The target is SdhE, an FAD assembly factor from Gammaproteobacteria.

Target sequence: MREMREMREQREDDRQYDRVLWRSRRGMLELDLVLVDFARARYALLPCVEQAAYRGLLDQDDWTVWDWLQRRATPPAAYAAIVESIVAFVADGVHQRRE

The binder is an antibody Fv with a heavy chain (HC) and a light chain (LC).

Starting design: VH: EVQLQESGPSLVKPSQTLSLTCSVTGDRITGYTVSWIRKFPGNKLEYMGYIDYDGDTYYHPSLKSRISITRDTSKNQHYLQLSSVTTEDTATYYCANHKQFYWGEGTLVTVSA VL: DIVLTQSPATLSVTPGDSVSLSCRASQSVYDDLHWYQQKSHESPRLLIKYSSKLASGIPSRFSGSGSGTDFTLSINSVETEDFGMYFCQQDAYPQLTFGGGTKLEIK

Backbone model:
Amino acid sequence: MREMREMREQREDDRQYDRVLWRSRRGMLELDLVLVDFARARYALLPCVEQAAYRGLLDQDDWTVWDWLQRRATPPAAYAAIVESIVAFVADGVHQRRE
Amino acid sequence: EVQLQESGPSLVKPSQTLSLTCSVTGDRITGYTVSWIRKFPGNKLEYMGYIDYDGDTYYHPSLKSRISITRDTSKNQHYLQLSSVTTEDTATYYCANHKQFYWGEGTLVTVSA
Amino acid sequence: DIVLTQSPATLSVTPGDSVSLSCRASQSVYDDLHWYQQKSHESPRLLIKYSSKLASGIPSRFSGSGSGTDFTLSINSVETEDFGMYFCQQDAYPQLTFGGGTKLEIK
Repeated sequence: MREMREMREQREDDRQYDRVLWRSRRGMLELDLVLVDFARARYALLPCVEQAAYRGLLDQDDWTVWDWLQRRATPPAAYAAIVESIVAFVADGVHQRRE
Repeated sequence: EVQLQESGPSLVKPSQTLSLTCSVTGDRITGYTVSWIRKFPGNKLEYMGYIDYDGDTYYHPSLKSRISITRDTSKNQHYLQLSSVTTEDTATYYCANHKQFYWGEGTLVTVSA
Repeated sequence: DIVLTQSPATLSVTPGDSVSLSCRASQSVYDDLHWYQQKSHESPRLLIKYSSKLASGIPSRFSGSGSGTDFTLSINSVETEDFGMYFCQQDAYPQLTFGGGTKLEIK
């Protein structure tokens, strides 16, 4: 009983993750370079509230998200933390590639 | 805002190659993926393929032997070539960015002897 | 290919009627199902993205619902400008597909 419930929860998480990866590729080069790598490396490690925030971010228009990531506009409070996490990931990824 | 506009000949003879150009304009035109879609008489839509911003292509398997999608990034232009056309290729052709929901105005191409 | 089957093929209504259009996918497309309107001689116009999200500038009489394989576009109180073709489209997979369309016409 417990093992079957855990397997069902794992399968639902895996489907959600696959969908997030798919939706992270927007067809806009600048955004895809950031979102696809972030989703692959960090999404599963985020707290549930930030996972929900990331999924909500994917419903936003691409230029809106890009302007938030580039500091050209302030994200709504609901997305402020996830936007900061993505920006930090990009900065960390640049250091990793140099080494 | 991004604008897409198709151009090319409106009449092509059977067995020839259909060639169309998509021009992308606007104040945020960089790194775009461009798709080609066509609407047949009878209002059926068919996704044909796309070229990514890095030059990689994906073609619908039913068209793979006849289709070529290319681009010139210096001109912000994307090109569709469909070889060995028949009258069944008569359609309105659109270029689009399907992920960002932008569509061109479309151009009717008639394949007729 | 993921087949999207739209029904009915034609729907004849009087302005003021409320209607629902169906789109069924041959396998799960999650929420990656979008609805377009296309009037004669125009490009497709996005109405609903991701099953239920109203696109910018679209009147609130349009709504969408569903997930997985069964999706519905609803128009509450059809107006004369709503007559035309309606298509569903999925992008859950690299092979994008469109439904066959529903023609909304005046009775």

The site is an arginine-rich helix bearing Trp22, the following loop from Arg25 to Met28, and neighbouring helices with acidic residues. Binder residues are marked HC or LC and numbered sequentially along each chain, not by an antibody scheme; unmarked residues belong to the target. All structures and outcomes here are model predictions, and none comes from an assay.

## HC position 31

What happens on changing HC Gly31 to Asn? The variant ranks lower than the starting design. The glycine, in CDR-H1, makes a backbone hydrogen bond with Leu29, whereas the variant cannot be placed reliably. Such a close approach may leave little room for a side chain.

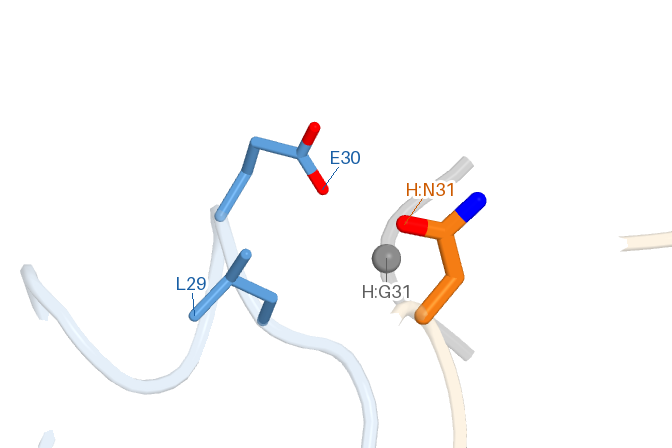
HC Gly31 to Asn near Leu29 and Glu30, with the old side chain gray, the new one orange and target residues blue. Dashes in these pictures mark polar contacts in a single prediction; only those that persist from model to model count as bonds in the text.

## CDR-H1 and CDR-L2

How do HC Thr33 to Val, LC Tyr50 to Val and LC Lys53 to Asn fare together? The ranking is essentially unchanged, and the starting design stays. HC Val33 rests against Gly27 like the similarly shaped threonine, and LC position 50 remains peripheral. LC Asn53 loses the lysine's salt bridge with Asp59, which suggests that this pairing is dispensable.

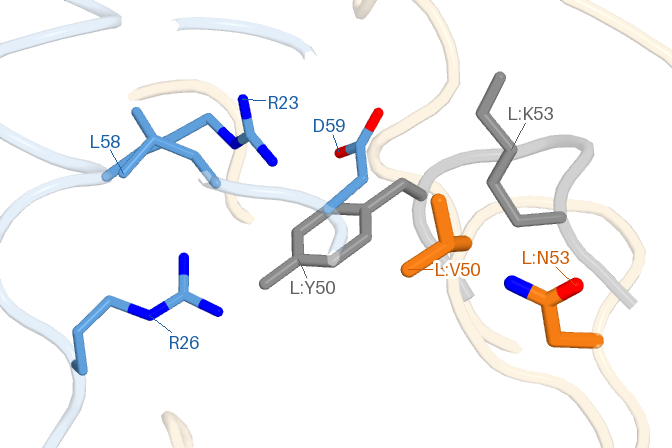
LC Tyr50 to Val and LC Lys53 to Asn, with Arg23, Arg26, Leu58 and Asp59.

## LC position 32

What does LC Asp32 to Gln do? It is expected to reduce affinity. The aspartate, in CDR-L1, lies against Arg23 and forms a salt bridge with it. With neutral glutamine no dependable pose emerges, so negative charge probably matters beside this basic helix.

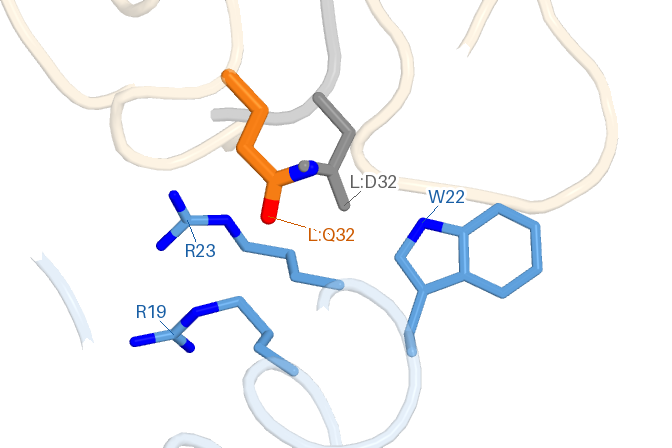
LC Asp32 to Gln, with Arg19, Trp22 and Arg23.

## Replacements across both chains

What about HC Gly31 to Asn, HC Tyr53 to Pro and LC Asp91 to Ala? The combination underperforms in silico, and its pose is uncertain. Originally, HC Tyr53 covers Gly27, Leu29 and Asp32, and LC Asp91 makes a backbone hydrogen bond to Trp22. Proline offers much less surface than tyrosine, but HC Asn31 already ranks lower alone, so the other replacements cannot be judged.

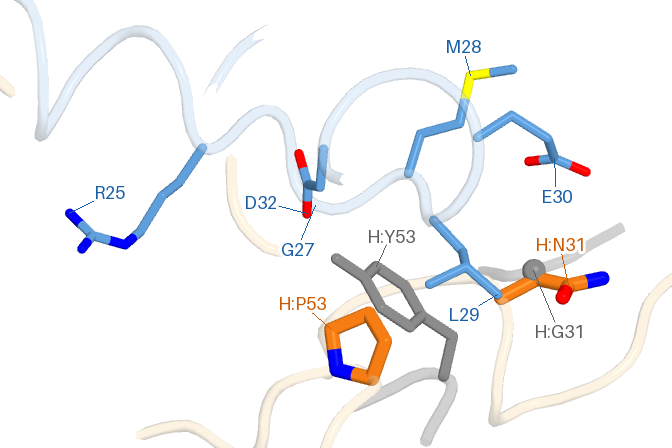
HC Tyr53 to Pro and HC Gly31 to Asn, with Arg25, Gly27 to Glu30, and Asp32.

## CDR-L1 and CDR-L3

How does the design respond to LC Tyr30 to Ile, LC Asp32 to Met and LC Tyr93 to Gln? This variant is predicted to destabilize the complex. LC Tyr30 originally lies along Arg19, LC Asp32 pairs with Arg23, and LC Tyr93 only grazes Trp22. The new arrangement is unresolved. Losing the acid again may contribute, though it is not isolated here.

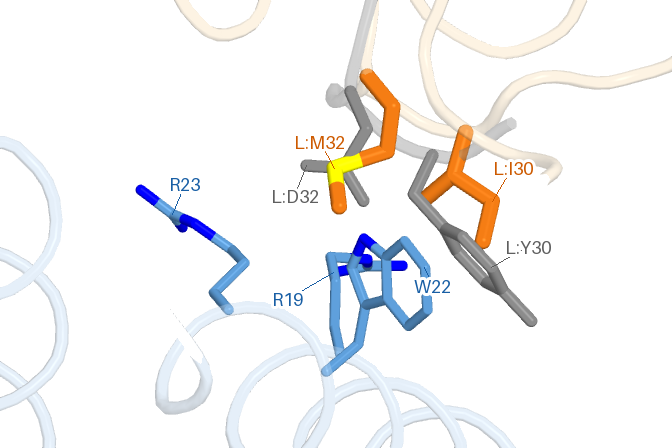
LC Asp32 to Met and LC Tyr30 to Ile beside Arg19, Trp22 and Arg23.

## LC position 93

What follows from LC Tyr93 to Ser alone? The variant ranks far higher and becomes the best design so far. Either residue merely brushes Trp22, so direct contact does not explain the gain. Elsewhere, HC Asn97 and HC Gln100 gain hydrogen bonds to the backbones of Gly27 and Arg26, respectively, while salt bridges from LC Asp31 to Arg19 and LC Lys53 to Asp59 disappear. Removing the ring may let CDR-H3 settle against the target loop.

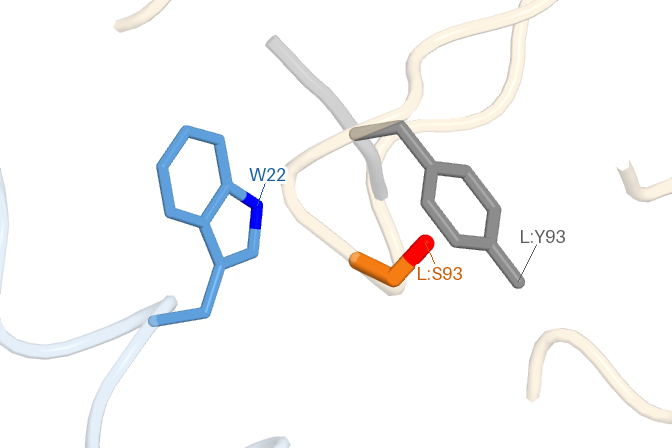
LC Tyr93 to Ser next to Trp22.

## LC positions 30, 31 and 94

With LC Ser93 in place, what do LC Tyr30 to Ile, LC Asp31 to Ser and LC Pro94 to Ala bring? Together they are expected to reduce affinity. LC Ile30 contacts Gln16 and Arg19 but cannot reproduce the tyrosine's hydrogen bond to Glu12. LC Ser31 gains a hydrogen bond to Arg19, and LC Ala94 still meets Trp22. HC Asn97 also loses its bond to Gly27. No single replacement can be blamed.

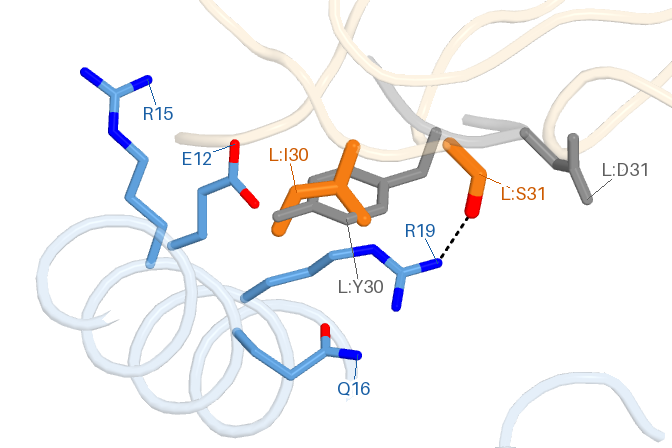
LC Tyr30 to Ile and LC Asp31 to Ser, with Glu12, Arg15, Gln16 and Arg19.

## LC positions 31 and 92

And if LC Asp31 to Ser comes with LC Ala92 to Leu? The pair outperforms the best design so far in silico, and both replacements are carried forward. LC position 31 goes from marginal contact with Arg19 to no lasting contact, while LC Leu92 packs against that arginine, which alanine hardly reaches. Leucine plausibly suits the aliphatic stretch of arginine, although it is not tested alone.

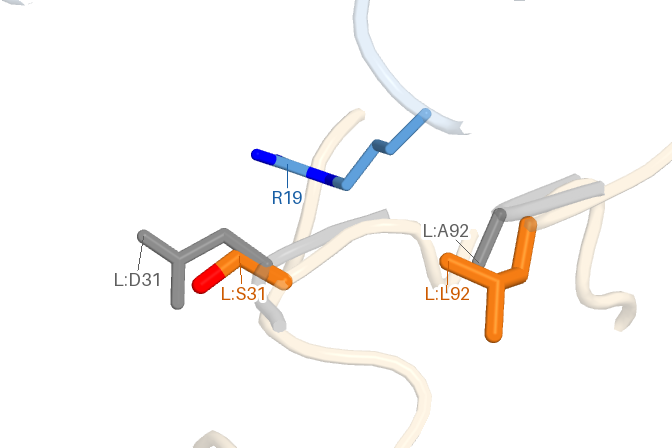
LC Ala92 to Leu and LC Asp31 to Ser around Arg19.

## HC position 52

What is the effect of HC Asp52 to Arg? It is predicted to destabilize the complex greatly. The aspartate, in CDR-H2, forms a salt bridge with Arg25 while sitting near the like-charged Asp32. Arginine reverses this, pairing with Asp32 but bringing positive charge to Arg25. HC Lys99 also loses contacts with Trp22 and Arg25. Complementing Arg25 appears to matter more than complementing Asp32.

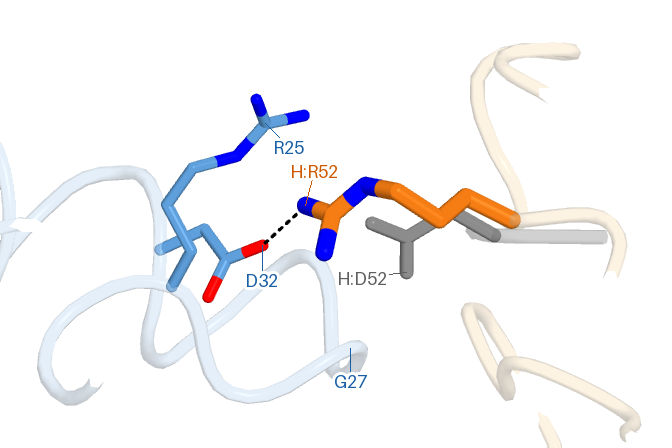
HC Asp52 to Arg with Arg25, Gly27 and Asp32, the old binder laid onto the new pose.

## HC positions 29 and 33

Do HC Ile29 to Leu and HC Thr33 to Ile make a difference? The variant ranks about level and is not kept. HC Leu29 preserves the backbone hydrogen bond with Leu29 of the target and the contact with Glu30, while its packing shifts toward Trp63. HC Ile33 still meets Gly27. Largely preserved contacts fit the flat result.

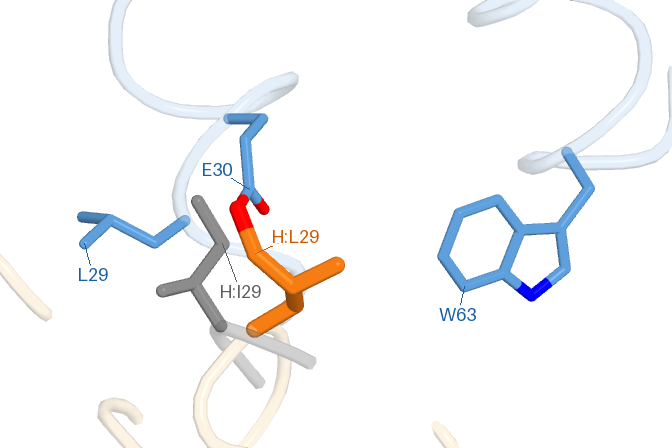
HC Ile29 to Leu among the target's Leu29, Glu30 and Trp63.

## LC position 94

How does LC Pro94 to Ile fare? It ranks far lower. Both residues lie against Trp22, so that contact alone does not explain the drop. HC Thr33 loses Gly27, HC Lys99 no longer packs against Arg25, and HC Tyr53 changes partners. Proline may hold CDR-L3 in a shape that seats both chains, which would also fit the lower rank of the variant containing LC Ala94.

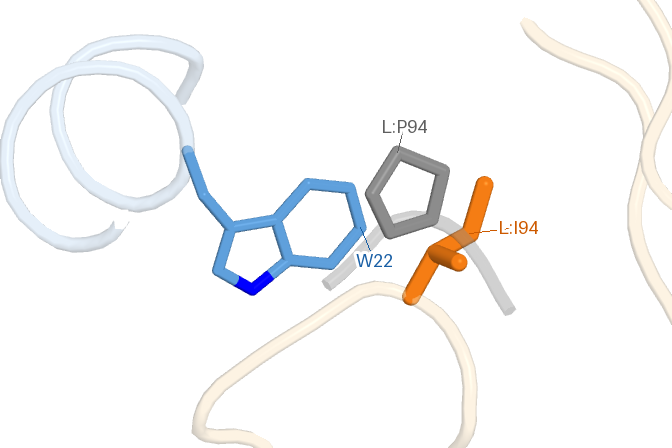
LC Pro94 to Ile against Trp22.

## CDR-H2 and CDR-H3

What comes of HC Asp52 to Glu, HC Asp54 to Asn and HC Asn97 to Pro? A large reduction in affinity is expected. HC Glu52 keeps the salt bridge with Arg25 but no longer packs against it, and HC Asn54 loses a faint contact there. Proline cannot supply HC Asn97's hydrogen bond to the Gly27 backbone and may distort CDR-H3. Their separate contributions are unknown.

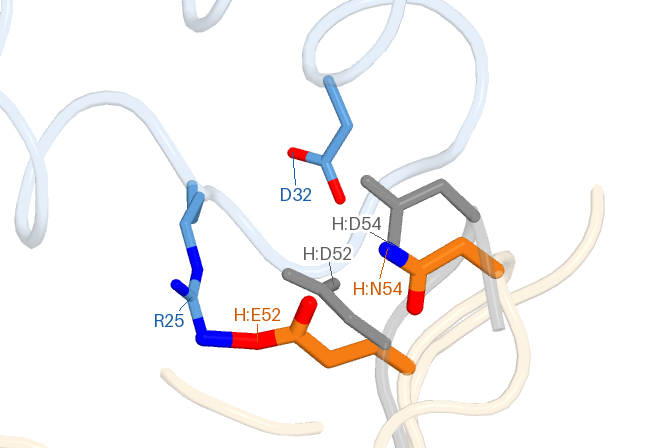
HC Asp52 to Glu and HC Asp54 to Asn, with Arg25 and Asp32.

## HC positions 28, 50 and 52

What if HC Arg28 to Leu and HC Tyr50 to Arg accompany HC Asp52 to Arg? The variant underperforms badly in silico, with no trustworthy pose. HC Arg28 has no stable contact beforehand, but HC Tyr50 lies against Trp22 and HC Asp52 pairs with Arg25. Added positive charge probably suits this basic patch poorly, and HC Arg52 alone already causes a large drop.

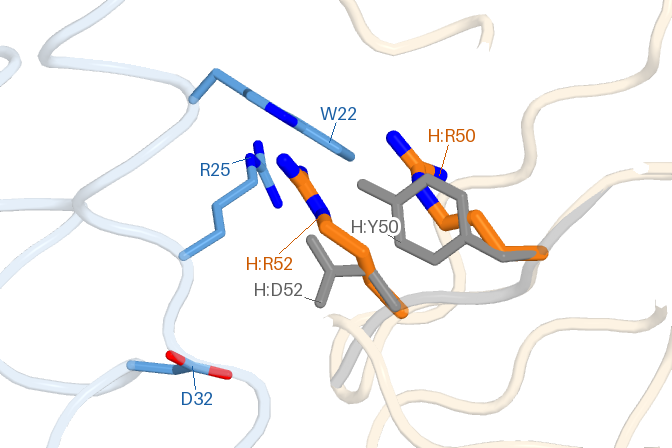
HC Asp52 to Arg and HC Tyr50 to Arg with Trp22, Arg25 and Asp32, the variant laid onto the earlier design's pose.

## HC positions 29, 33 and 98

What happens when HC His98 to Leu joins HC Ile29 to Leu and HC Thr33 to Ile? The set is expected to enhance affinity and becomes the best design so far. Since the latter pair is neutral by itself, HC Leu98 seems to make the difference in this setting.

The effect looks indirect. HC Leu98 lacks even the histidine's light touch on Trp22, HC Leu29 leaves the target's Leu29 and Glu30, and HC Ile33 only skims Trp22 and Gly27. Instead, HC Tyr53 reaches Val36 and hydrogen-bonds to the Asp32 backbone, while HC Asp54 gains a salt bridge with Arg40.

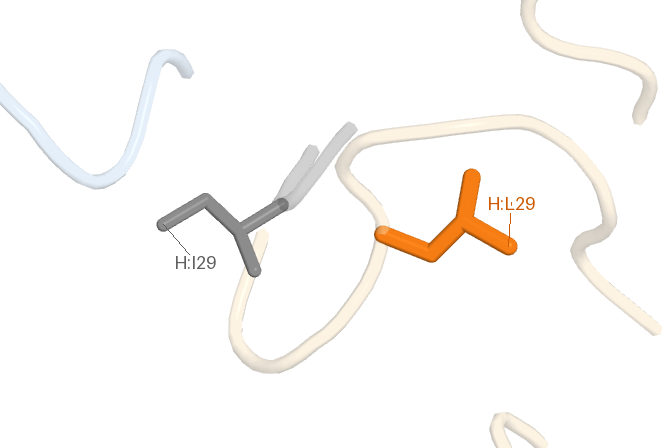
HC Ile29 to Leu, the old binder laid onto the new pose, with no target residue close enough to draw.

## HC position 54

What does HC Asp54 to Ser change? The complex is predicted to be strongly destabilized. The aspartate now forms salt bridges with Arg25 and Arg40, whereas serine scarcely reaches Arg40. HC Asp56 picks up a salt bridge to Arg40, apparently without compensating. An acid between these arginines seems important.

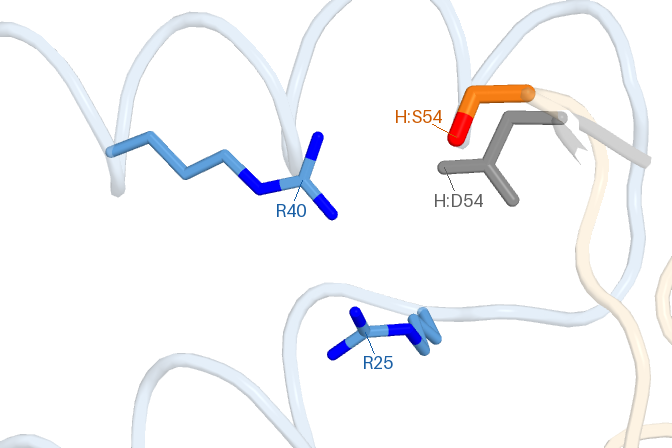
HC Asp54 to Ser with Arg25 and Arg40.

## CDR-H1, CDR-H2 and CDR-L1

How do HC Tyr32 to Ala, HC Asp52 to Glu and LC Tyr30 to Glu compare? They rank below the best design so far. HC Ala32 contacts Gly27 in place of the ring's packing on Met28 and Leu29. LC Glu30 trades the tyrosine's packing and its hydrogen bond to Glu12 for a salt bridge with Arg19. HC Glu52 still pairs with Arg25, but HC Asp54 no longer does. Lost aromatic surface is a possible cause, though nothing is isolated.

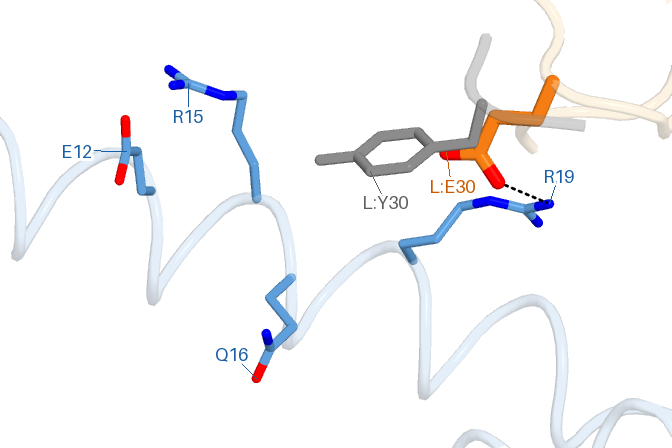
LC Tyr30 to Glu, with Glu12, Arg15, Gln16 and Arg19.

## The resulting design

The overall best design carries HC Leu29, HC Ile33, HC Leu98, LC Ser31, LC Leu92 and LC Ser93. It ranks far above the start, with a confidently predicted interface.

Final design: VH: EVQLQESGPSLVKPSQTLSLTCSVTGDRLTGYIVSWIRKFPGNKLEYMGYIDYDGDTYYHPSLKSRISITRDTSKNQHYLQLSSVTTEDTATYYCANLKQFYWGEGTLVTVSA VL: DIVLTQSPATLSVTPGDSVSLSCRASQSVYSDLHWYQQKSHESPRLLIKYSSKLASGIPSRFSGSGSGTDFTLSINSVETEDFGMYFCQQDLSPQLTFGGGTKLEIK

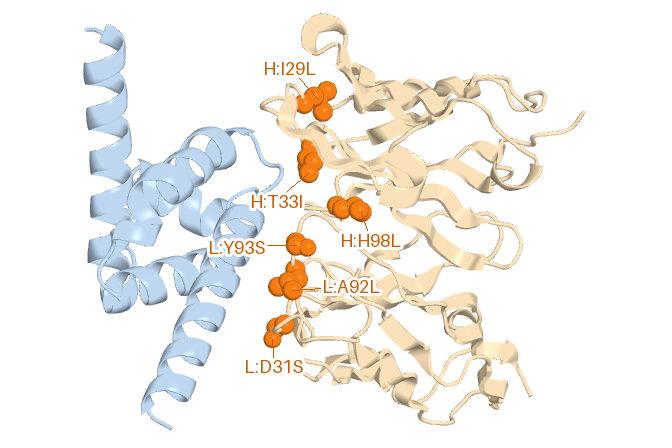
The whole final complex, with the target pale blue, the binder pale orange and side chains that differ from the start as orange spheres.

What does this target want from a binder? The predictions favor acids facing its arginines: HC Asp52 and HC Asp54 at Arg25, with the latter also reaching Arg40 and HC Asp56 alongside. LC Asp32 belongs by the basic helix, where it ends up paired with Arg19.

They favor LC Pro94 against Trp22, which is also enclosed by HC Tyr50, HC Lys99, LC Asp91 and LC Leu96. Polar HC Asn97, HC Lys99 and HC Gln100 hydrogen-bond to the target backbone around the loop. HC Tyr32 and HC Tyr53 cover the surface near Leu29, while LC Tyr30 and LC Leu92 lie along Arg19, though these roles rest on modelled contacts and combined replacements. Away from close contact, the preferences are a small serine at LC position 93 and, in the setting tested, leucine at HC position 98.

The predictions argue against positive charge facing Arg25, neutralizing HC Asp54 or LC Asp32, replacing LC Pro94, and putting asparagine in place of HC Gly31.